User: The target is isoform 2 of Centromere protein N.

Target sequence: MDETVAEFIKRTILKIPMNELTTILKAWDFLSENQLQTVNFRQRKESVVQHLIHLCEEKRASISDAALLDIIYMQFHQHQKVWEVFQMSKGPGEDVDLFDMKQFKNSFKKILQRALKNVTVSFRETEENAVWIRIAWGTQYTKPNQYKPTYVVYYSQTPYAFTSSSMLRRNTPLLGQELEATGKIYLRQEEIILDITEMKKACN

Starting minibinder sequence: MKFTISVEDAKELLSAIEEKAKGKVLSESVKEEFKLLRGLVKKYEKAVEKGDKNGISKLQIILIFAILKRLFKIIFNN

Folding the sequences together gives this model.
Amino acid sequence: MDETVAEFIKRTILKIPMNELTTILKAWDFLSENQLQTVNFRQRKESVVQHLIHLCEEKRASISDAALLDIIYMQFHQHQKVWEVFQMSKGPGEDVDLFDMKQFKNSFKKILQRALKNVTVSFRETEENAVWIRIAWGTQYTKPNQYKPTYVVYYSQTPYAFTSSSMLRRNTPLLGQELEATGKIYLRQEEIILDITEMKKACN
Amino acid sequence: MKFTISVEDAKELLSAIEEKAKGKVLSESVKEEFKLLRGLVKKYEKAVEKGDKNGISKLQIILIFAILKRLFKIIFNN
């Protein structure tokens, strides 16, 4: 296992509270139930992490495995992020067609990687036909920064995509091209309450 | 951004929008959004009923609100 991958996994596991650790590791499904049973989770966190990294080394974890763990971590901690909502548009006369997830992933990855040589793109499909997309940005000369990724969540049977970072706007004429945004919802709590109240009045 | 739509408000709005939609000709995409919304509201209701914090996610609650707002606009012509 590459030392860079080991450090990435280590940092990700260190962010996970001990009371969530086994749940997240089971969702990750990289380490088997039998392997997890060998770990004494009553130890200090540093000792638990050292044992988990040893298991990941034995199983030869890759950068893709580490990125998947980070996606799962973010799924459990999405409440800590500000999410921007984009509504994708379709051209005039387009019908709702069958969505091809594999073709979408390949196209998304190719468009980004064609324009920016130093990006890592990782995907995780989840319930409601959602796909989580993790984008780690590099520069012309540097490897992708695995510690400051952008997350996009696309609900493929809806026009809605969600993004975790305003950094997406600064880096992403290319992502805007892939996610043709027709509107952005900046929702403050006060605006949500007003919208709900107005809708309830109209429904009366 | 934090969303706080209650399961009670989500149920109330969904019921009202569906009632107003009766007799209207709906596109297939609108029908799919109703189907997804009904499933999400039911999941939210189950999560609240069981006190299961992991039974519904923040993004799923945001999606409920986004679909409600869109369907409200379509059905009530806002």
């Amino acid at each position: 296992m590459d030392e860079t991958v080991a450090e990435f996994i280590k940092r990700t596991i260190l962010k996970i509270p001990m009371n969530e650790l086994t749940t997240i590791l089971k969702a990750w499904d990289f380490l088997s139930e039998n392997q997890l049973q060998t770990v004494n989770f009553r130890q200090r966190k540093e000792s638990v992490v050292q044992h988990l990294i040893h298991l990941c080394e034995e199983k030869r974890a890759s950068i893709s495995d580490a990125a998947l763990l980070d996606i799962i971590y973010m799924q459990f901690h999405q409440h800590q992020k500000v999410w921007e909502v984009f509504q994708m548009s379709k051209g005039p006369g387009e019908d709702v067609d069958l969505f091809d997830m594999k073709q979408f992933k390949n196209s998304f990855k190719k468009i980004l990687q064609r324009a920016l040589k130093n990006v890592t793109v990782s995907f995780r499909e989840t319930e409601e036909n959602a796909v989580w997309i993790r984008i780690a940005w590099g520069t012309q000369y540097t490897k992708p920064n695995q510690y400051k990724p952008t997350y996009v969540v696309y609900y493929s049977q809806t026009p809605y995509a969600f993004t975790s970072s305003s950094m997406l706007r600064r880096n992403t004429p290319l992502l805007g091209q892939e996610l043709e945004a027709t509107g952005k919802i900046y929702l403050r709590q006060e605006e949500i309450i007003l919208d709900i109240t107005e809708m309830k009045k109209a429904c009366n | 951004m934090k969303f706080t739509i209650s399961v009670e408000d989500a149920k109330e709005l969904l019921s009202a929008i569906e009632e107003k939609a009766k007799g209207k000709v709906l596109s297939e995409s609108v029908k799919e959004e109703f189907k997804l919304l009904r499933g999400l509201v039911k999941k939210y209701e189950k999560a609240v009923e069981k006190g299961d914090k992991n039974g519904i996610s923040k993004l799923q609650i945001i999606l409920i609100f986004a679909i409600l707002k869109r369907l409200f606009k379509i059905i009530f012509n806002n």

Expert: All structures and binding outcomes here are computed predictions, with no measurements behind them.

User: Binder Leu59, in helix 3, nestles among target Gln78, Trp83, Trp132, Val153 and Phe162, and its backbone hydrogen-bonds to Gln78. After Leu59→Lys, does binding go down?

Expert: Yes, predicted binding drops sharply, and the binder can no longer be placed reliably on the target. The likely cause is the cost of burying a charge in a largely hydrophobic pocket. The starting design remains the reference, the best design so far.

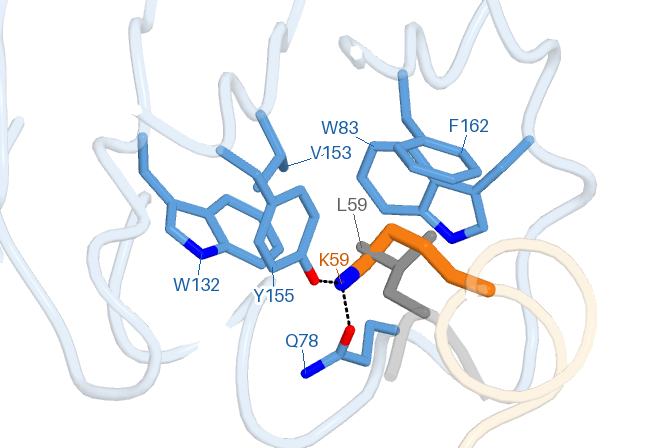
Leu59→Lys, with the old side chain gray, the new one orange, and target residues including Trp83, Trp132 and Phe162 blue. These views use one predicted model apiece and draw its polar contacts as dashes; a bond that most other predictions lack is treated as absent in the text.

User: Binder Phe3 touches target Ile192, while binder Phe65 touches Ile192, Asp195 and Ile196. Would Phe3→Tyr + Phe65→Ile make binding worse or better?

Expert: Better, in the prediction, so this variant becomes the reference. Tyr3 keeps the contact with target Ile192, and Ile65 now rests against target Leu194. The smaller, branched side chain may fit this stretch more comfortably, but either edit could be responsible.

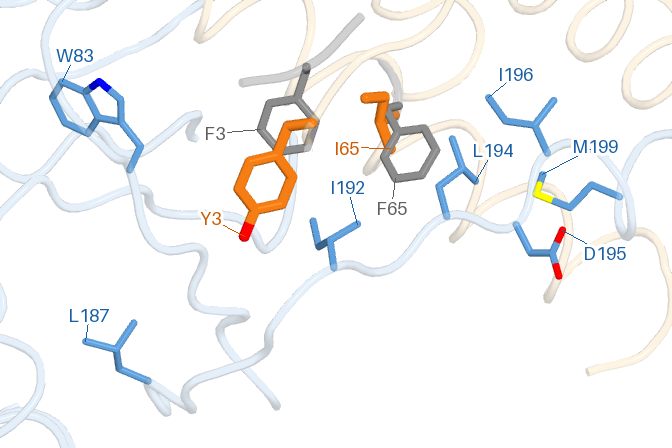
Phe3→Tyr + Phe65→Ile beside target Ile192, Leu194, Asp195 and Ile196.

User: In binder helix 2, Leu40 lies against target Glu128, and Lys43 forms salt bridges with target Glu127 and Glu128. Could Leu40→Arg + Lys43→His boost binding?

Expert: No, it is expected to reduce binding, and the reference stays. Arg40 pairs with target Glu128, but His43 finds no steady partner. Histidine is mostly uncharged at neutral pH, so one new salt bridge may not repay the loss of two.

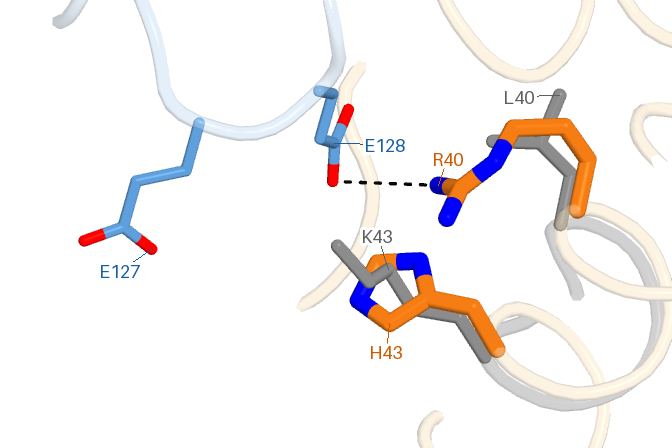
Leu40→Arg + Lys43→His opposite target Glu127 and Glu128.

User: Binder Glu33, in helix 2, grazes target Gln157 and Pro159, and binder Ile62, in helix 3, contacts Phe162. Does binding fall after Glu33→Met + Ile62→Leu?

Expert: No, predicted binding rises instead, and both edits join the reference. Met33 only brushes the target's Gln157 to Pro159 loop, while Leu62 reaches target Trp83 and Ile192 as well as Phe162. Binder Arg70 also settles against target Tyr160. Improved nonpolar packing is plausible, though the edits cannot be credited separately.

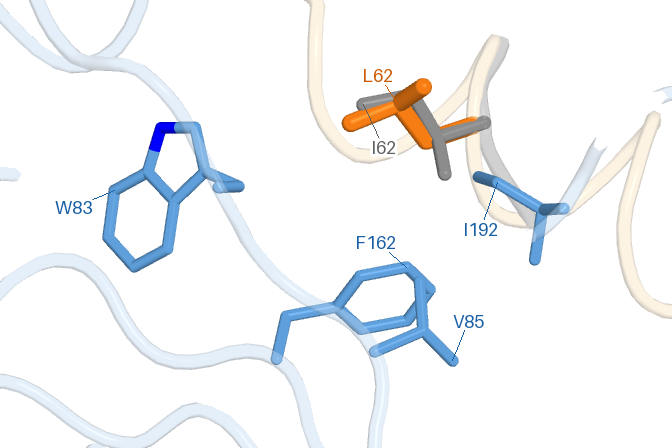
Ile62→Leu among target Trp83, Val85, Phe162 and Ile192.

User: Binder Ile67, in helix 3, leans on target Thr158. Would Ile67→Leu make binding worse or better?

Expert: Neither, as modelled, so the reference keeps Ile67. Leu67 makes only glancing contact with target Thr158, which suggests that close packing here matters little.

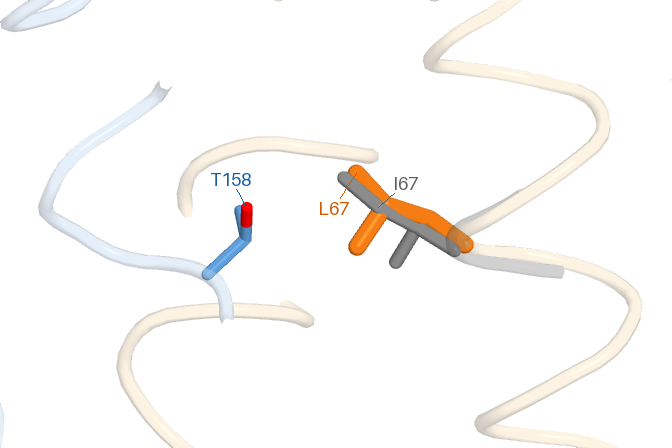
Ile67→Leu next to target Thr158.

User: Binder Arg70, in helix 3, forms a salt bridge with target Asp95 and lies along Pro159 and Tyr160. Could Arg70→Phe strengthen binding?

Expert: No, computed binding is far weaker, and the reference is unchanged. No dependable bound arrangement emerges. A rigid ring may fit poorly where a flexible chain lay, and it cannot pair with target Asp95.

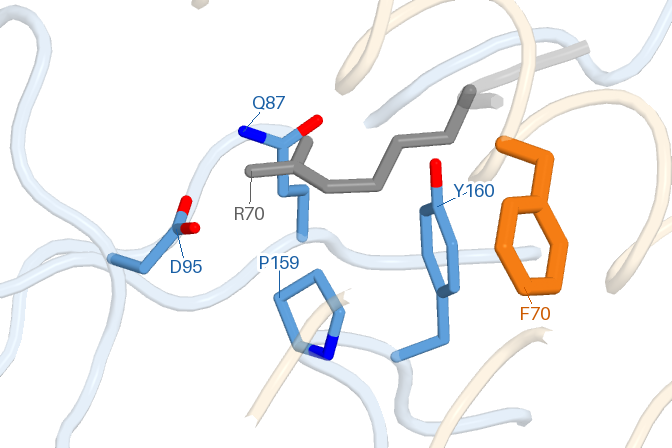
Arg70→Phe laid onto the reference's pose, near target Asp95, Pro159 and Tyr160.

User: Binder Leu59 fills the pocket by target Trp83 and Trp132, and binder Leu63, one turn along, touches Tyr155 and Phe162. After Leu59→Lys + Leu63→Arg, does binding go down?

Expert: Yes, steeply in the prediction, so neither edit is kept. The binder's placement becomes uncertain, probably because two charges face an aromatic surface. Lys59 has this effect alone, so the harm from Arg63 is unknown.

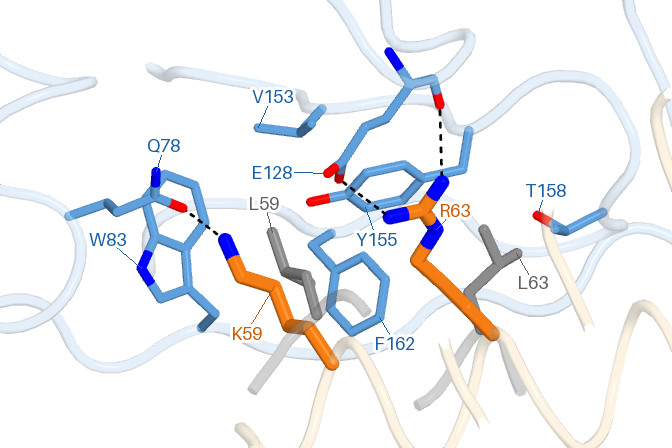
Leu59→Lys + Leu63→Arg with target Trp83, Val153, Tyr155 and Phe162.

User: Taking just binder Leu63, against target Tyr155 and Phe162, would Leu63→Met be worse or better?

Expert: Far worse for predicted binding, and the reference holds. Met63 retains both partners and adds target Thr158 and Tyr160, but binder Ser57, Lys58 and Ile67 lose their contacts with target Gln78, Trp83 and Thr158, respectively. In this background, the longer side chain may nudge helix 3 out of position.

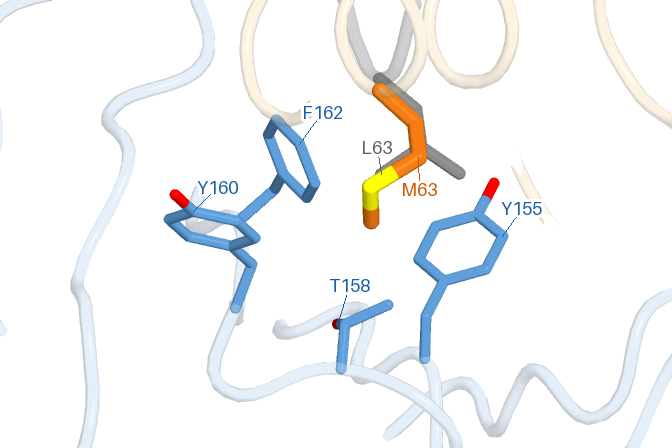
Leu63→Met beside target Tyr155, Thr158, Tyr160 and Phe162.

User: Binder Ala66, in helix 3, touches only target Tyr160. Could Ala66→Trp boost binding?

Expert: Yes, it is predicted to, and Trp66 enters the reference. The large ring contacts target Val85, Tyr160, Phe162, Glu190, Glu191 and Ile192. It appears to fill space that alanine leaves empty, outweighing losses such as the salt bridge from binder Glu12 to target Lys200.

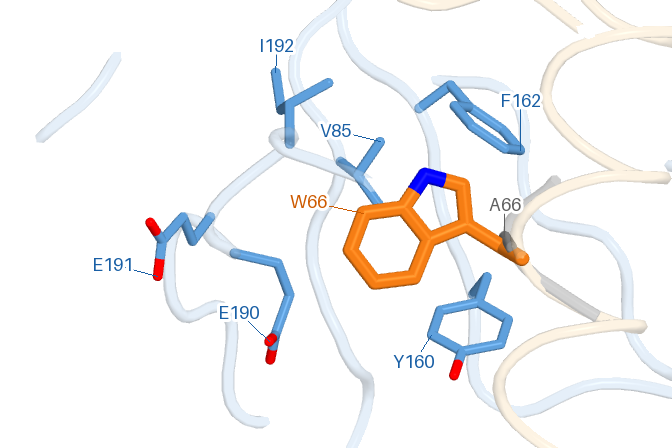
Ala66→Trp among target Val85, Tyr160, Phe162 and Ile192.

User: Binder Thr4, in the opening loop, skims target Ile196, and binder Leu62 now touches just Phe162. Does binding drop with Thr4→Trp + Leu62→Phe?

Expert: Yes, modelled binding drops a long way, so the reference stands. There is no trustworthy complex to inspect. Phe62 might crowd the space near binder Trp66, but the bulky Trp4 could also be at fault.

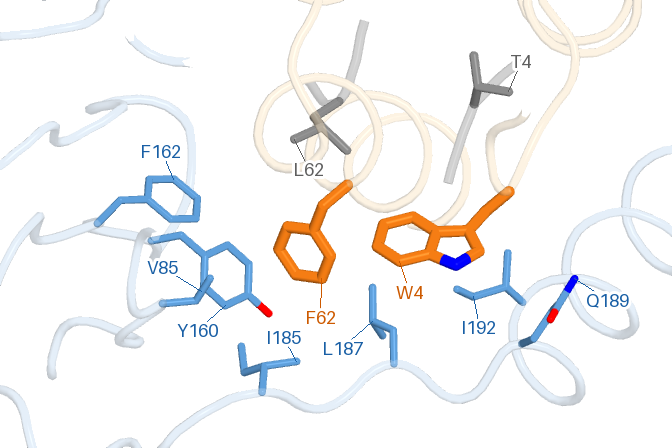
Thr4→Trp + Leu62→Phe with target Val85, Tyr160, Phe162 and Ile192.

User: Binder Met1 has no lasting target contact, while Tyr3 rests on target Ile192. Would Met1→Asn + Tyr3→Val make binding worse or better?

Expert: Much worse, by prediction, and both edits are dropped. Neither new residue holds on to the target, and binder Met33 and Arg70 lose touch with target Thr158 and Pro159. Valine may be too short to replace the ring, although its effect is not isolated.

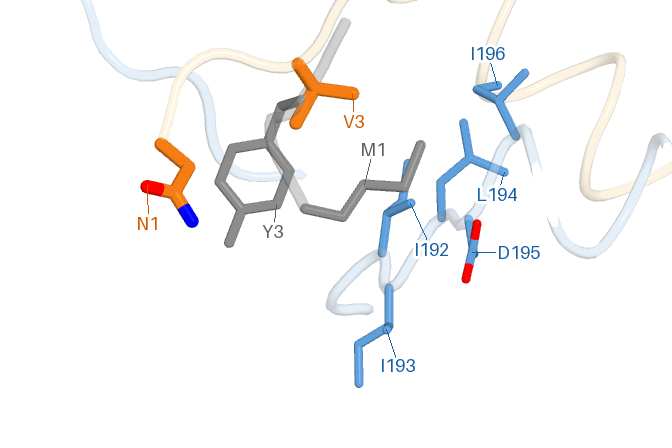
Met1→Asn + Tyr3→Val with the target stretch from Ile192 to Ile196.

User: Binder Met33 now sits against target Thr158. Could Met33→Ala improve binding?

Expert: No, it is expected to weaken binding greatly, so Met33 stays. Ala33 just grazes target Gln157, while binder Leu63 loses target Phe162 and binder Arg70 loses Tyr160. A longer side chain at 33 may help seat this target loop against the binder.

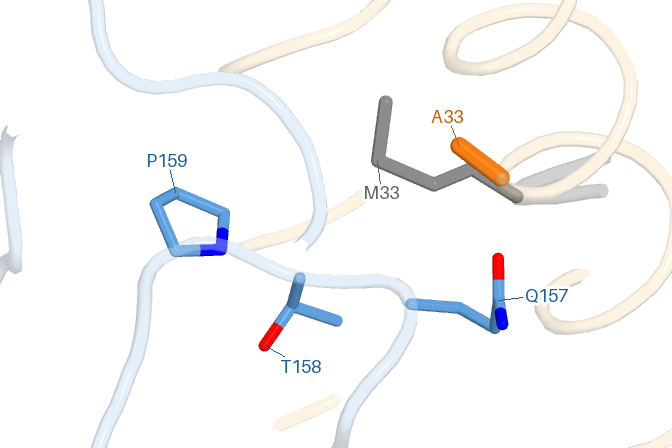
Met33→Ala beside target Gln157, Thr158 and Pro159.

User: Binder Leu63 contacts target Tyr155 and Phe162, and binder Arg70 contacts Pro159 and Tyr160. After Leu63→Met + Arg70→Leu, does binding go down?

Expert: No, predicted binding stays about level, and the reference is retained. Both new residues keep those partners, and Met63 adds target Thr158. Arg70 has no steady salt bridge in this reference, so leucine may replace its packing adequately. The contacts do not explain why Met63 is tolerated now; either Trp66 or Leu70 could make the difference.

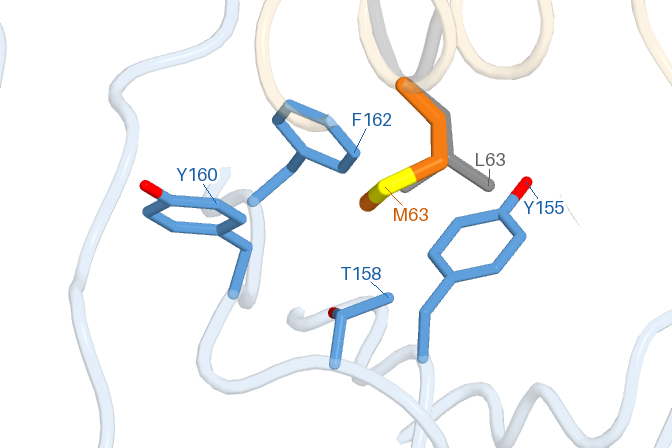
Leu63→Met with target Tyr155, Thr158, Tyr160 and Phe162.

User: With binder Leu62 on target Phe162, and binder Arg70 on Pro159 and Tyr160, would Leu62→Trp + Arg70→Met be worse or better?

Expert: Far worse in computed binding, leaving the reference as it is. The binder finds no convincing position. Since another variant tolerates an uncharged residue at 70, the bulk of Trp62 is the likelier cause, though that is unproven.

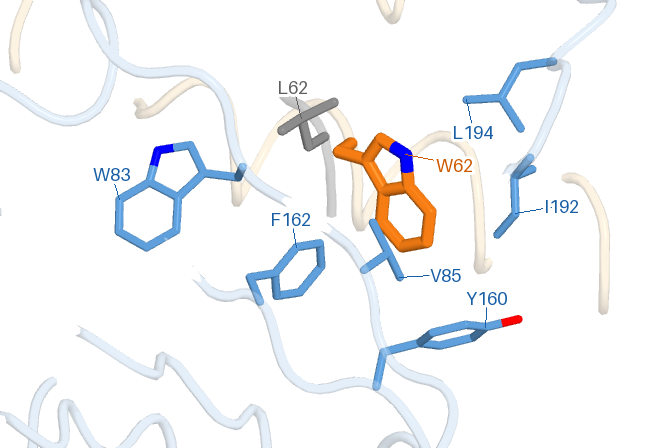
Leu62→Trp among target Trp83, Val85, Phe162 and Ile192.

User: Binder Tyr3 touches target Ile192, and binder Phe72, in helix 3, spans Met199, Ala202 and Cys203 on a target helix. Could Tyr3→Thr + Phe72→Val boost binding?

Expert: No, a large loss is predicted, and neither edit carries forward. Thr3 has no stable contact, and Val72 reaches only target Met199. Both edits swap a ring for a short branched side chain, probably leaving hydrophobic surface uncovered.

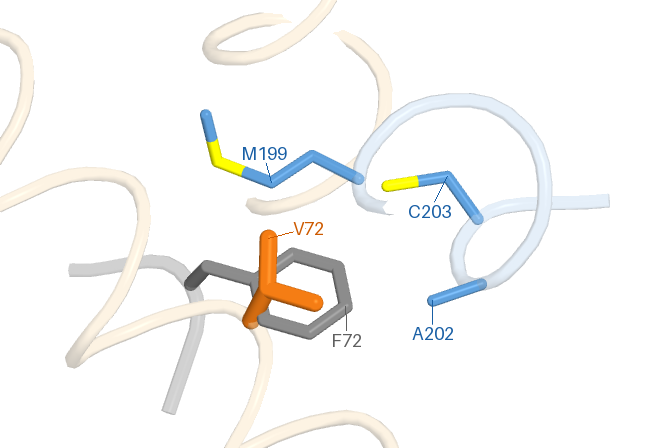
Phe72→Val facing target Met199, Ala202 and Cys203.

User: Binder Met33 and Ile67 both touch target Thr158. Does binding decline after Met33→Gln + Ile67→Leu?

Expert: No, modelled binding is about the same, and the reference does not change. Gln33 hydrogen-bonds to the backbone of target Gln157, and Leu67 contacts target Thr158. Glutamine has a similar reach to methionine, so a polar contact may stand in for a nonpolar one.

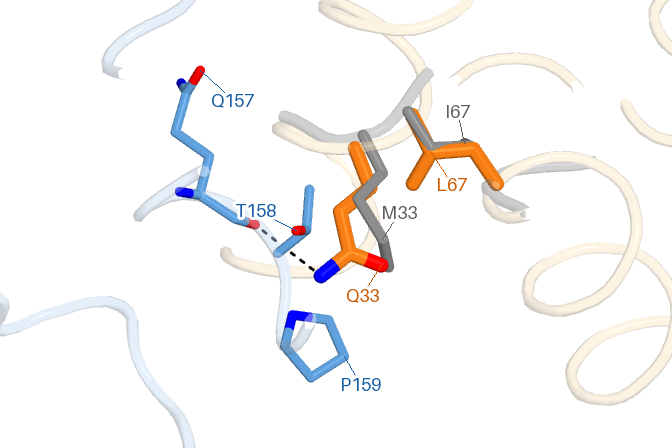
Met33→Gln + Ile67→Leu by target Gln157, Thr158 and Pro159.

User: Binder Met33 meets target Thr158, and binder Phe72 covers Met199, Ala202 and Cys203. Would Met33→Phe + Phe72→Trp make binding worse or better?

Expert: Much worse, according to the prediction, so the reference remains. Phe33 touches target Thr158 and Pro159, but Trp72 misses target Cys203. Binder Tyr3 and Ile67 also come away from target Ile192 and Thr158. One or both larger side chains may disturb how the binder sits.

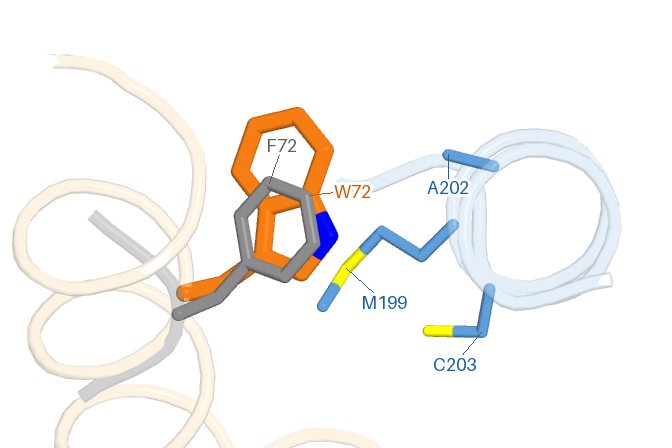
Phe72→Trp alongside target Met199, Ala202 and Cys203.

User: Starting from binder Met33 on target Thr158 and binder Leu62 on Phe162, could Met33→Leu + Leu62→Tyr strengthen binding?

Expert: No, expected binding falls heavily, and the variant is set aside. Leu33 only skims target Gln157 and Thr158. Tyr62 keeps target Phe162, but binder Lys58 loses its contact with target Trp83 and its hydrogen bond to the Lys81 backbone. Shorter reach at 33, crowding at 62, or both could account for this.

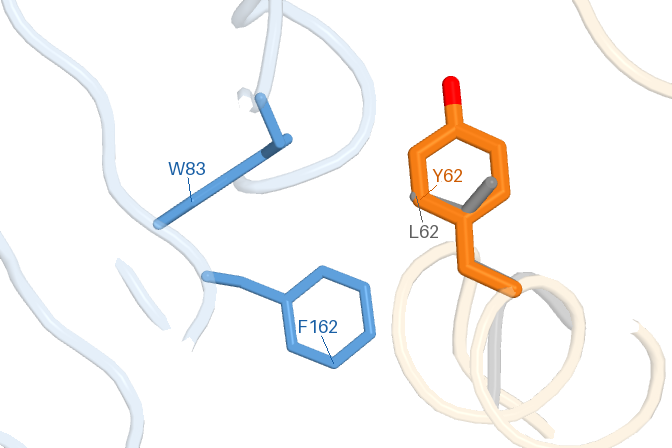
Leu62→Tyr near target Trp83 and Phe162.

User: Which design is best overall?

Expert: The reference carrying Phe3→Tyr + Glu33→Met + Ile62→Leu + Phe65→Ile + Ala66→Trp. It is predicted to bind far better than the start, with a confidently modelled interface.

Final sequence: MKYTISVEDAKELLSAIEEKAKGKVLSESVKEMFKLLRGLVKKYEKAVEKGDKNGISKLQILLIIWILKRLFKIIFNN

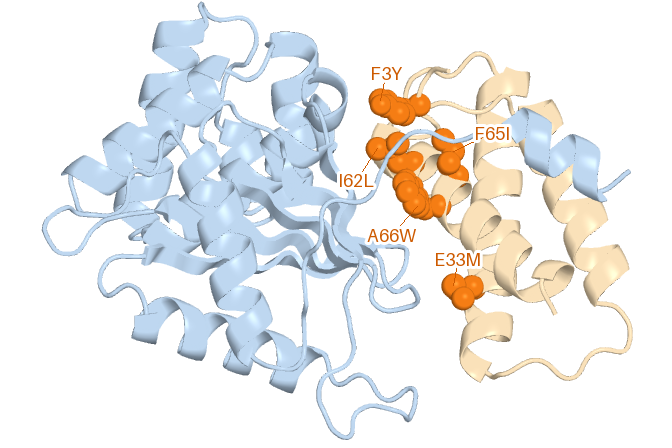
The whole final complex, with the target pale blue, the binder pale orange and the side chains that differ from the start as orange spheres.

User: What does this target want from a binder?

Expert: The predictions favor a hydrophobic face on binder helix 3, set against the aromatic residues of the target's strands. That means leucine at 59 in the pocket by target Trp83 and Trp132, leucines at 62 and 63 around target Phe162, and tryptophan at 66 reaching from target Tyr160 to Ile192. Trp66 is the only gain traced to a single edit, and methionine at 63 is tolerated in just one of two settings.

Around that core, they favor binder rings at 3 and 72, against target Ile192 and the Met199 to Cys203 helix, and isoleucine at 65 by target Leu194, though this evidence comes from paired edits. Binder position 33 suits a long, uncharged chain such as methionine or glutamine, and Lys43 complements target Glu127 and Glu128. Binder position 67 accepts isoleucine or leucine, and 70 accepts arginine or, alongside Met63, leucine.

The predictions argue against a buried charge at 59, alanine at 33 and phenylalanine at 70. Every variant with a ring at 62 also fares badly, although each carries a second edit. Added bulk appears to help where the target leaves room for it, as at 66.